# Designing a minibinder against a CAP domain-containing protein

The target is a CAP domain-containing protein from unclassified *Thioalkalivibrio*.

Target sequence: MQGGVLQKVIEGRPATGLGVALMMLNGCASTPPGHPLAEEINDYREARGLPAIPWSPALAKVAEVHLADIEAHDPTARECSLHSWSDKGPWTSCCYRADDPASAQCMRDKPRELIDDAYPHSGFEIVAWRSEAMSEATALAIWRRSPAHDAVLANEGVWASRDWQALGAALSDEHAVVWFGQEPDPMSD

Starting binder: MRFRLEPDDYVKYYRSGNFRVYEVERDGKKYYVVFRGNKPPIIIPADKKPTFEKDDDFLEIEVEEE

Predicted starting complex, target first:
Amino acid sequence: MQGGVLQKVIEGRPATGLGVALMMLNGCASTPPGHPLAEEINDYREARGLPAIPWSPALAKVAEVHLADIEAHDPTARECSLHSWSDKGPWTSCCYRADDPASAQCMRDKPRELIDDAYPHSGFEIVAWRSEAMSEATALAIWRRSPAHDAVLANEGVWASRDWQALGAALSDEHAVVWFGQEPDPMSD
Amino acid sequence: MRFRLEPDDYVKYYRSGNFRVYEVERDGKKYYVVFRGNKPPIIIPADKKPTFEKDDDFLEIEVEEE
Repeated sequence: MQGGVLQKVIEGRPATGLGVALMMLNGCASTPPGHPLAEEINDYREARGLPAIPWSPALAKVAEVHLADIEAHDPTARECSLHSWSDKGPWTSCCYRADDPASAQCMRDKPRELIDDAYPHSGFEIVAWRSEAMSEATALAIWRRSPAHDAVLANEGVWASRDWQALGAALSDEHAVVWFGQEPDPMSD
Repeated sequence: MRFRLEPDDYVKYYRSGNFRVYEVERDGKKYYVVFRGNKPPIIIPADKKPTFEKDDDFLEIEVEEE
């Protein structure tokens, strides 16, 4: 029987306060949203007196897809930054460059391009690469040493007017990819 | 010091802002040559096993000091 006992669980309904307490213990606070890298970022924010950024399954998917594109297709060849996207996937390719204003729109559009209604808002990315093994701690250290990236992590500078409402992350042996959104993930219930 | 990069010397190319890293071999030894815009390049013997780290603003290079 492939789990037919599930019907019997219904019959065994919690009788009183013990059942309620057990349901509260099973109630999901222990079902972690996210990723250890997102936890590391939120620990850093807590140490600075900032609210935690809610996990976003949608932005996590964007991070996973971009990390895979970077590693499989190397969209950073030549003059393109780590925010670039190859022409090998179902998205608009781009060569993201700080001196090209049009390329900045590429980043902002990616959540809508990849996951449609799941996150119909702008996204913002930070990325790190390391020639040795990457870890959550080394990724955070790389970004903290960069004033512009530290400002993203901490909602400072141009980011100070609105708290981040969505966070997604992916990590590999060489790369760390994090996406931020200023709007809540509709699916992050 | 004078550098001549030839087509066969491009074994590694990496860009972040104005940085380009080449791995070249001369007289049986390998080197990383890091160009920084118009500044003099940095030359790191590969046997020092440098660690490279970057984000979209910086390239950092760590070499263990002995």

All structures and outcomes here come from computed predictions of the interface, not from measurements.

## 1. K54S

The starting design is our first baseline. Its K54, in strand 5, packs against target L82 and W129 and forms a backbone hydrogen bond with W129. Is K54S expected to increase affinity?

Yes, a large increase is expected, and this variant becomes the baseline. Serine keeps the backbone bond but gives up the packing. The pose shifts, and binder S16 and G17 gain hydrogen bonds to the backbone of target L82 and C80. A shorter side chain probably lets the binder settle closer.

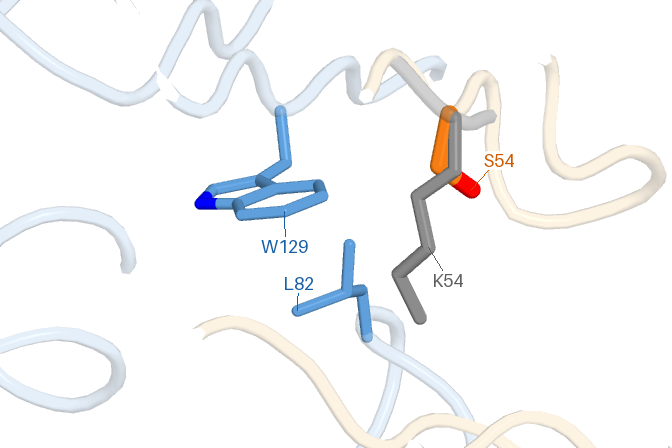
K54S beside target L82 and W129, with the old side chain gray, the new one orange and target residues blue. Throughout, dashed lines are the polar contacts of just the one model drawn; the text counts only contacts that most of the models share.

## 2. E60W

Binder E60, in strand 6, forms a salt bridge with target R145. Would E60W loosen the binder's grip?

No, the predicted grip tightens, and E60W is carried forward. Tryptophan packs against R145 instead. Aromatic rings can lie favorably along arginine, though removing the glutamate could itself be what helps.

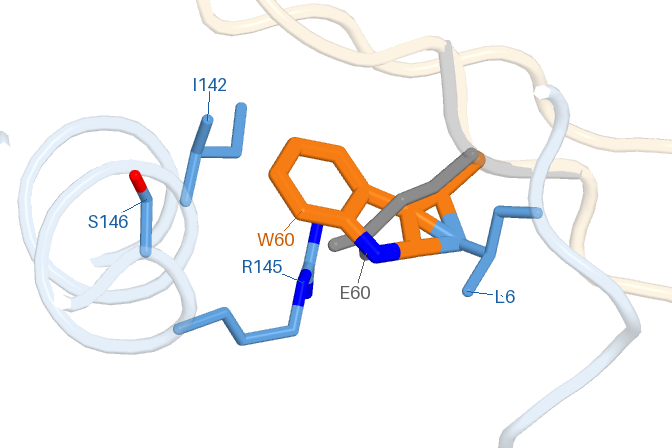
E60W near target L6, I142, R145 and S146, with the old binder laid onto the new pose.

## 3. Y14F

Binder Y14, in strand 1, rests against target L82 and W129. Does Y14F weaken or strengthen the association?

Neither, according to the prediction, so the baseline keeps tyrosine. Phenylalanine touches both residues despite a shifted pose, suggesting that the hydroxyl is dispensable.

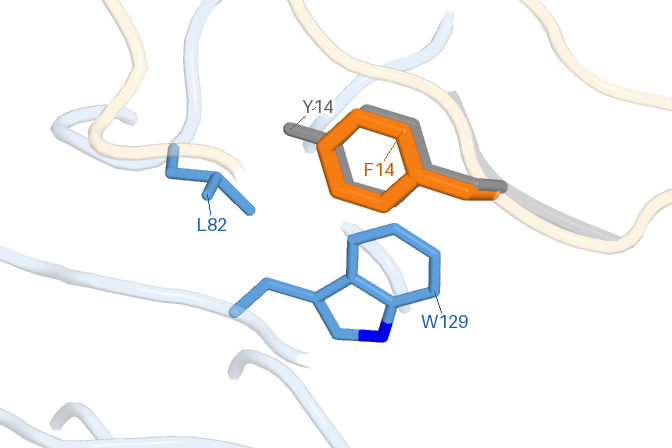
Y14F beside target L82 and W129.

## 4. S16H

Binder S16, in strand 1, touches target L82 and hydrogen-bonds to its backbone. Would you call S16H better, worse or a tie?

It is predicted to be far worse and is dropped. Histidine packs against L82 and W129 and hydrogen-bonds to W129, but the bond to L82 disappears. So do the links from binder K12 to target D74 and from binder R15 to target T76. The larger ring may disturb its neighbors' fit.

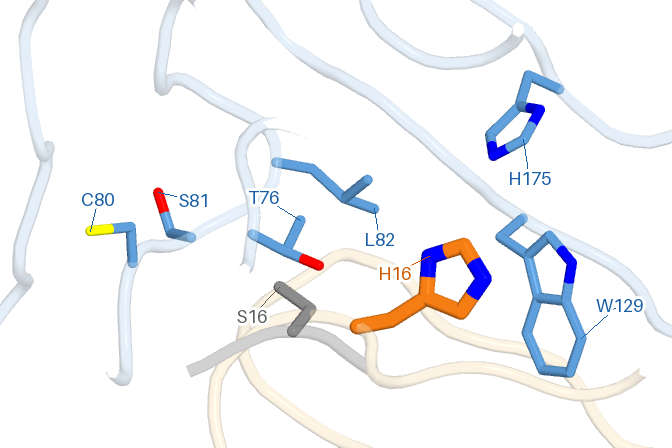
S16H among target T76, C80, S81, L82, W129 and H175.

## 5. Y13K

Binder Y13, also in strand 1, lies against target W129 and S131. Is the Y13K variant going to bind worse?

No, it is predicted to bind better and becomes the baseline. Lysine only grazes W129, and the pose shifts. Lost contacts do not readily explain a gain, but the tyrosine ring may have hindered a better fit.

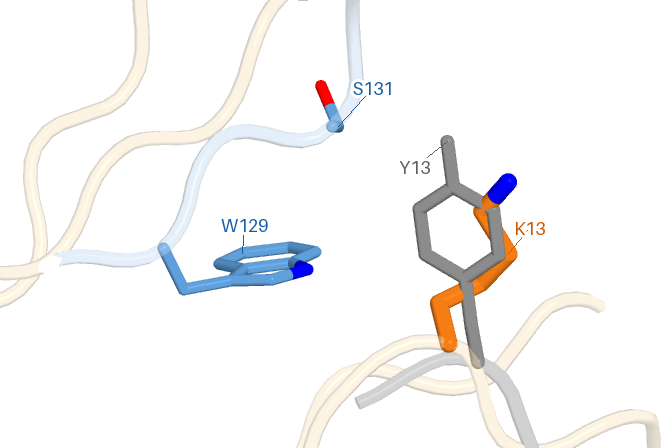
Y13K beside target W129 and S131.

## 6. Y14V

Binder Y14 still packs against target L82 and W129. What does Y14V do to the interaction?

It greatly loosens the modelled interaction, so tyrosine stays. Valine touches W129 but no longer L82. The pose shifts, and binder K12 and R15 lose their salt bridges to target D74, although K13 gains one. Since phenylalanine was tolerated, this position seems to need an aromatic ring's reach.

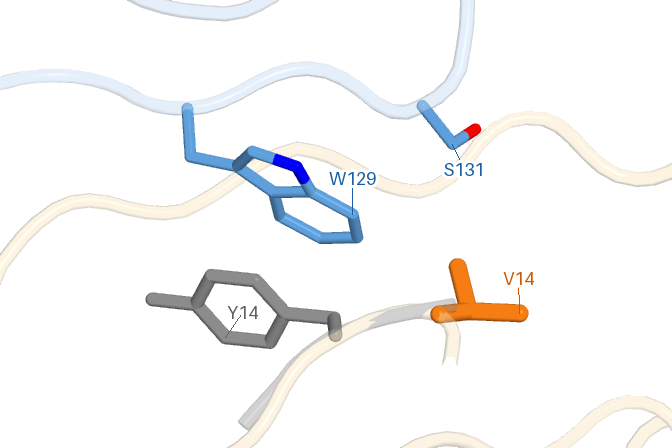
Y14V near target W129 and S131, with the old binder laid onto the new pose.

## 7. S16V

Binder S16 retains its hydrogen bond to the backbone of target L82. Should S16V be expected to raise affinity?

No, a large decrease is expected, and the baseline stands. Valine packs against target W129, but its side chain cannot hydrogen-bond, and in the shifted pose binder Y14 leaves L82. Histidine and valine both lose the same bond, which suggests that serine's small size and hydroxyl suit this spot.

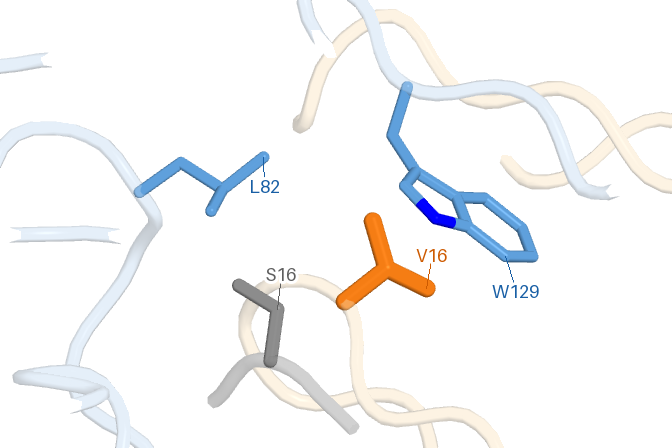
S16V beside target L82 and W129.

## 8. K39F

Binder K39 sits in a loop with no lasting target contact. Would the K39F variant lose grip?

No, its predicted grip stays about the same, and it is not adopted. Phenylalanine finds no steady partner either, so its hydrophobic surface apparently goes unused.

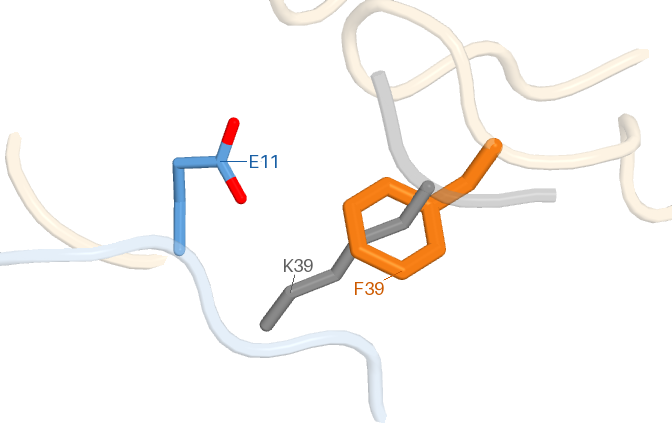
K39F with target E11.

## 9. E6T

Binder E6 is another loop residue that does not engage the target. Does E6T strengthen the association or weaken it?

It is predicted to do neither, so glutamate remains. The pose moves and binder D55 gains a hydrogen bond to target H149, but threonine itself stays clear of the interface.

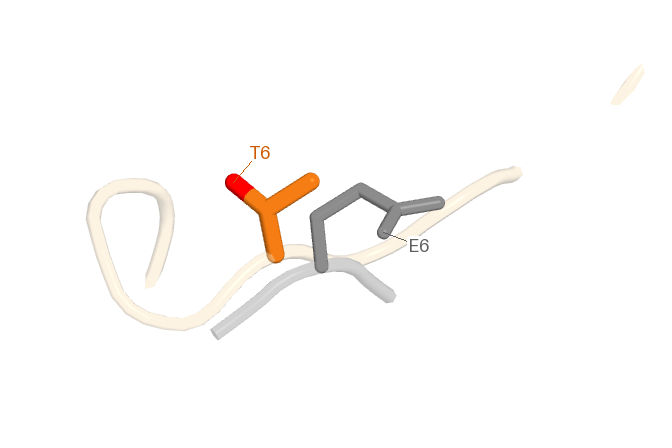
E6T, with no target residue close enough to be drawn.

## 10. F19D

Binder F19, in strand 2, has no consistent contact with the target. Is F19D better, worse or a tie?

The prediction is a tie, leaving the baseline unchanged. Aspartate makes no steady contact either. As the pose shifts, binder N18 meets target E79 while binder Y14 leaves target L82, and such changes may offset one another.

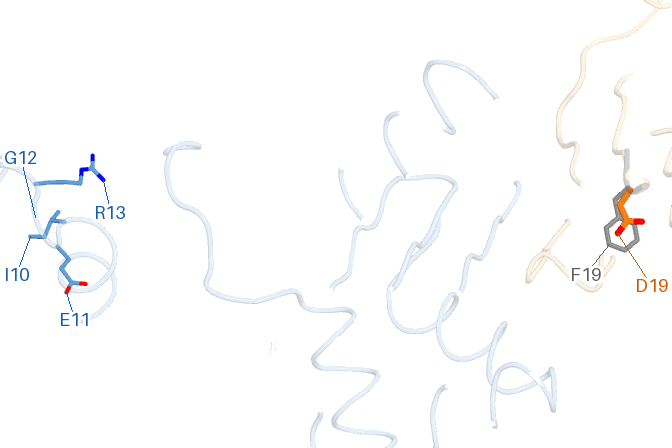
F19D with target I10, E11, G12 and R13.

## 11. T51W

Binder T51, in strand 5, packs against target E132. Will the T51W variant bind worse?

No, it is predicted to bind about equally, and threonine is kept. Tryptophan touches the same residue, and the shifted pose adds a salt bridge from binder E62 to target R145. The extra bulk seems to find nothing more to fill.

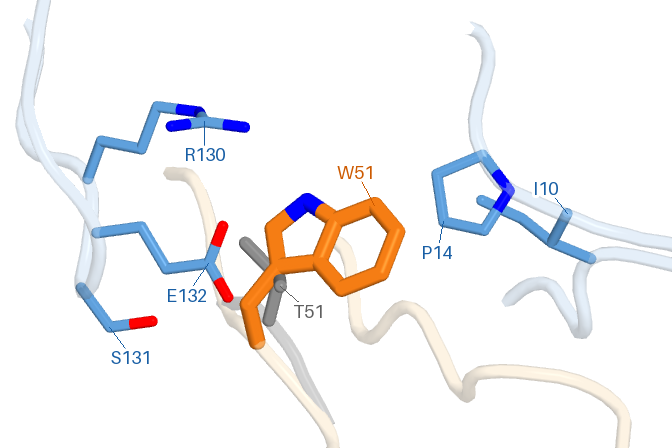
T51W near target I10, P14, R130, S131 and E132.

## 12. K12Y

Binder K12, in strand 1, forms a salt bridge with target D74. How does K12Y affect the interaction?

It loosens the predicted interaction and is set aside. Tyrosine packs against D74 and hydrogen-bonds to it in a shifted pose. A neutral hydroxyl is probably a poor replacement for a positive charge beside this aspartate.

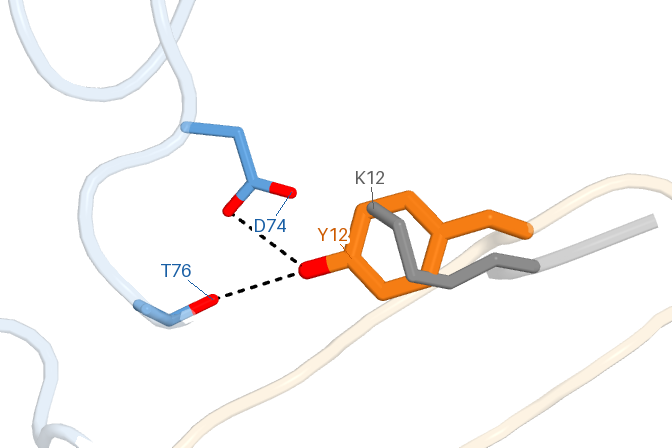
K12Y beside target D74 and T76.

## 13. W60S

Binder W60 now packs against target V9 and R145. Is W60S expected to increase affinity?

No, little change is expected, and the baseline keeps tryptophan. Serine only brushes R145, so the ring's packing appears unnecessary. The earlier gain from E60W may therefore owe more to removing glutamate than to adding tryptophan.

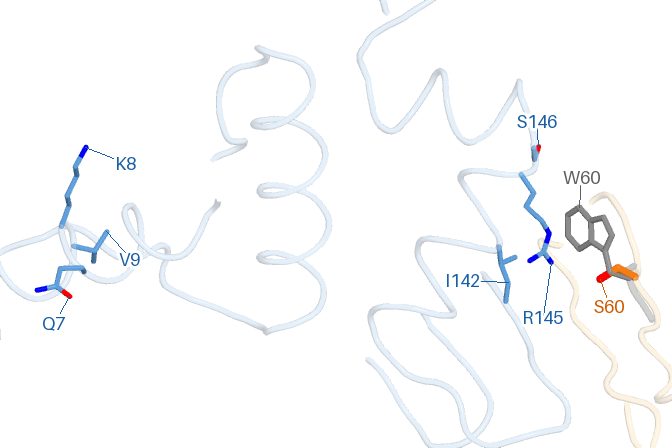
W60S near target Q7, K8, V9, I142, R145 and S146.

## 14. K13W

Binder K13 makes only glancing contact with target W129. Would K13W cost the binder some grip?

Yes, its predicted grip loosens, so lysine stays. Tryptophan packs against target S131, but the pose shifts, with binder Y14 losing target L82 and binder R15 losing target A77. Lysine has outperformed both tyrosine and tryptophan, suggesting that this site prefers flexibility or positive charge to a bulky ring.

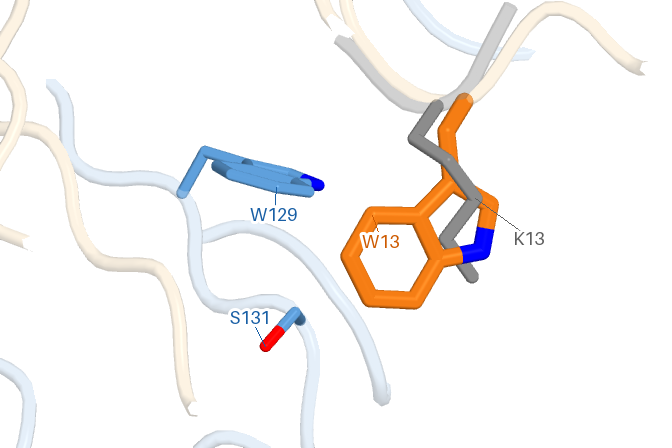
K13W beside target W129 and S131.

## 15. F52D

Binder F52, in strand 5, packs against target W129 and S131, and its backbone hydrogen-bonds to S131. Does F52D weaken or strengthen the association?

It is predicted to weaken it greatly and is not kept. The variant cannot be placed with confidence, so its contacts are unknown. A short, charged side chain plausibly removes the packing that supports this strand against the target.

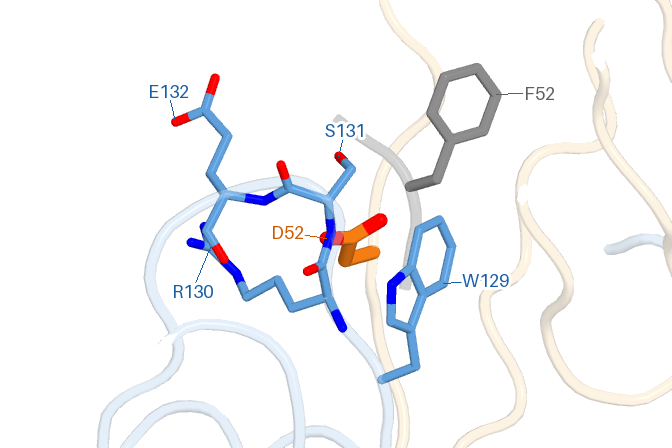
F52D near target W129, R130, S131 and E132, with the variant laid onto the earlier design's pose.

## What the predictions favor

The best design carries K54S, E60W and Y13K. It has a confidently modelled interface and is predicted to bind far better than the start.

Final binder: MRFRLEPDDYVKKYRSGNFRVYEVERDGKKYYVVFRGNKPPIIIPADKKPTFESDDDFLWIEVEEE

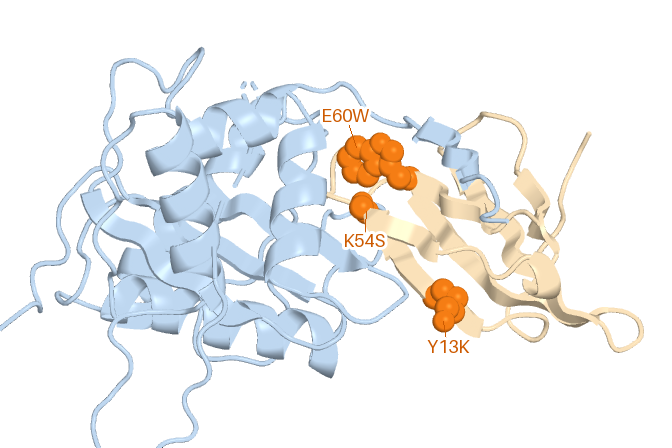
The final complex, with the target pale blue, the binder pale orange and side chains that differ from the start as orange spheres.

Two binder strands carry much of the interface. In strand 5, positions 52 and 54 pair with the backbone of target S131 and W129, and the predictions favor phenylalanine at 52 and a small serine at 54. Binder E53 forms salt bridges with target R130 and R145, and the loop from D55 to F58 adds contacts including target L82, S146 and H149, though none of these binder residues was varied.

In strand 1, the predictions favor a positive charge at 12 for target D74, lysine at 13, an aromatic ring at 14 against target L82 and W129, and serine at 16 for the L82 backbone. Position 60 accepts tryptophan or serine, and positions 6, 19, 39 and 51 tolerate the substitutions tried.

The predictions argue against tyrosine at 12, bulky rings at 13, valine at 14, histidine or valine at 16, aspartate at 52, lysine at 54 and glutamate at 60.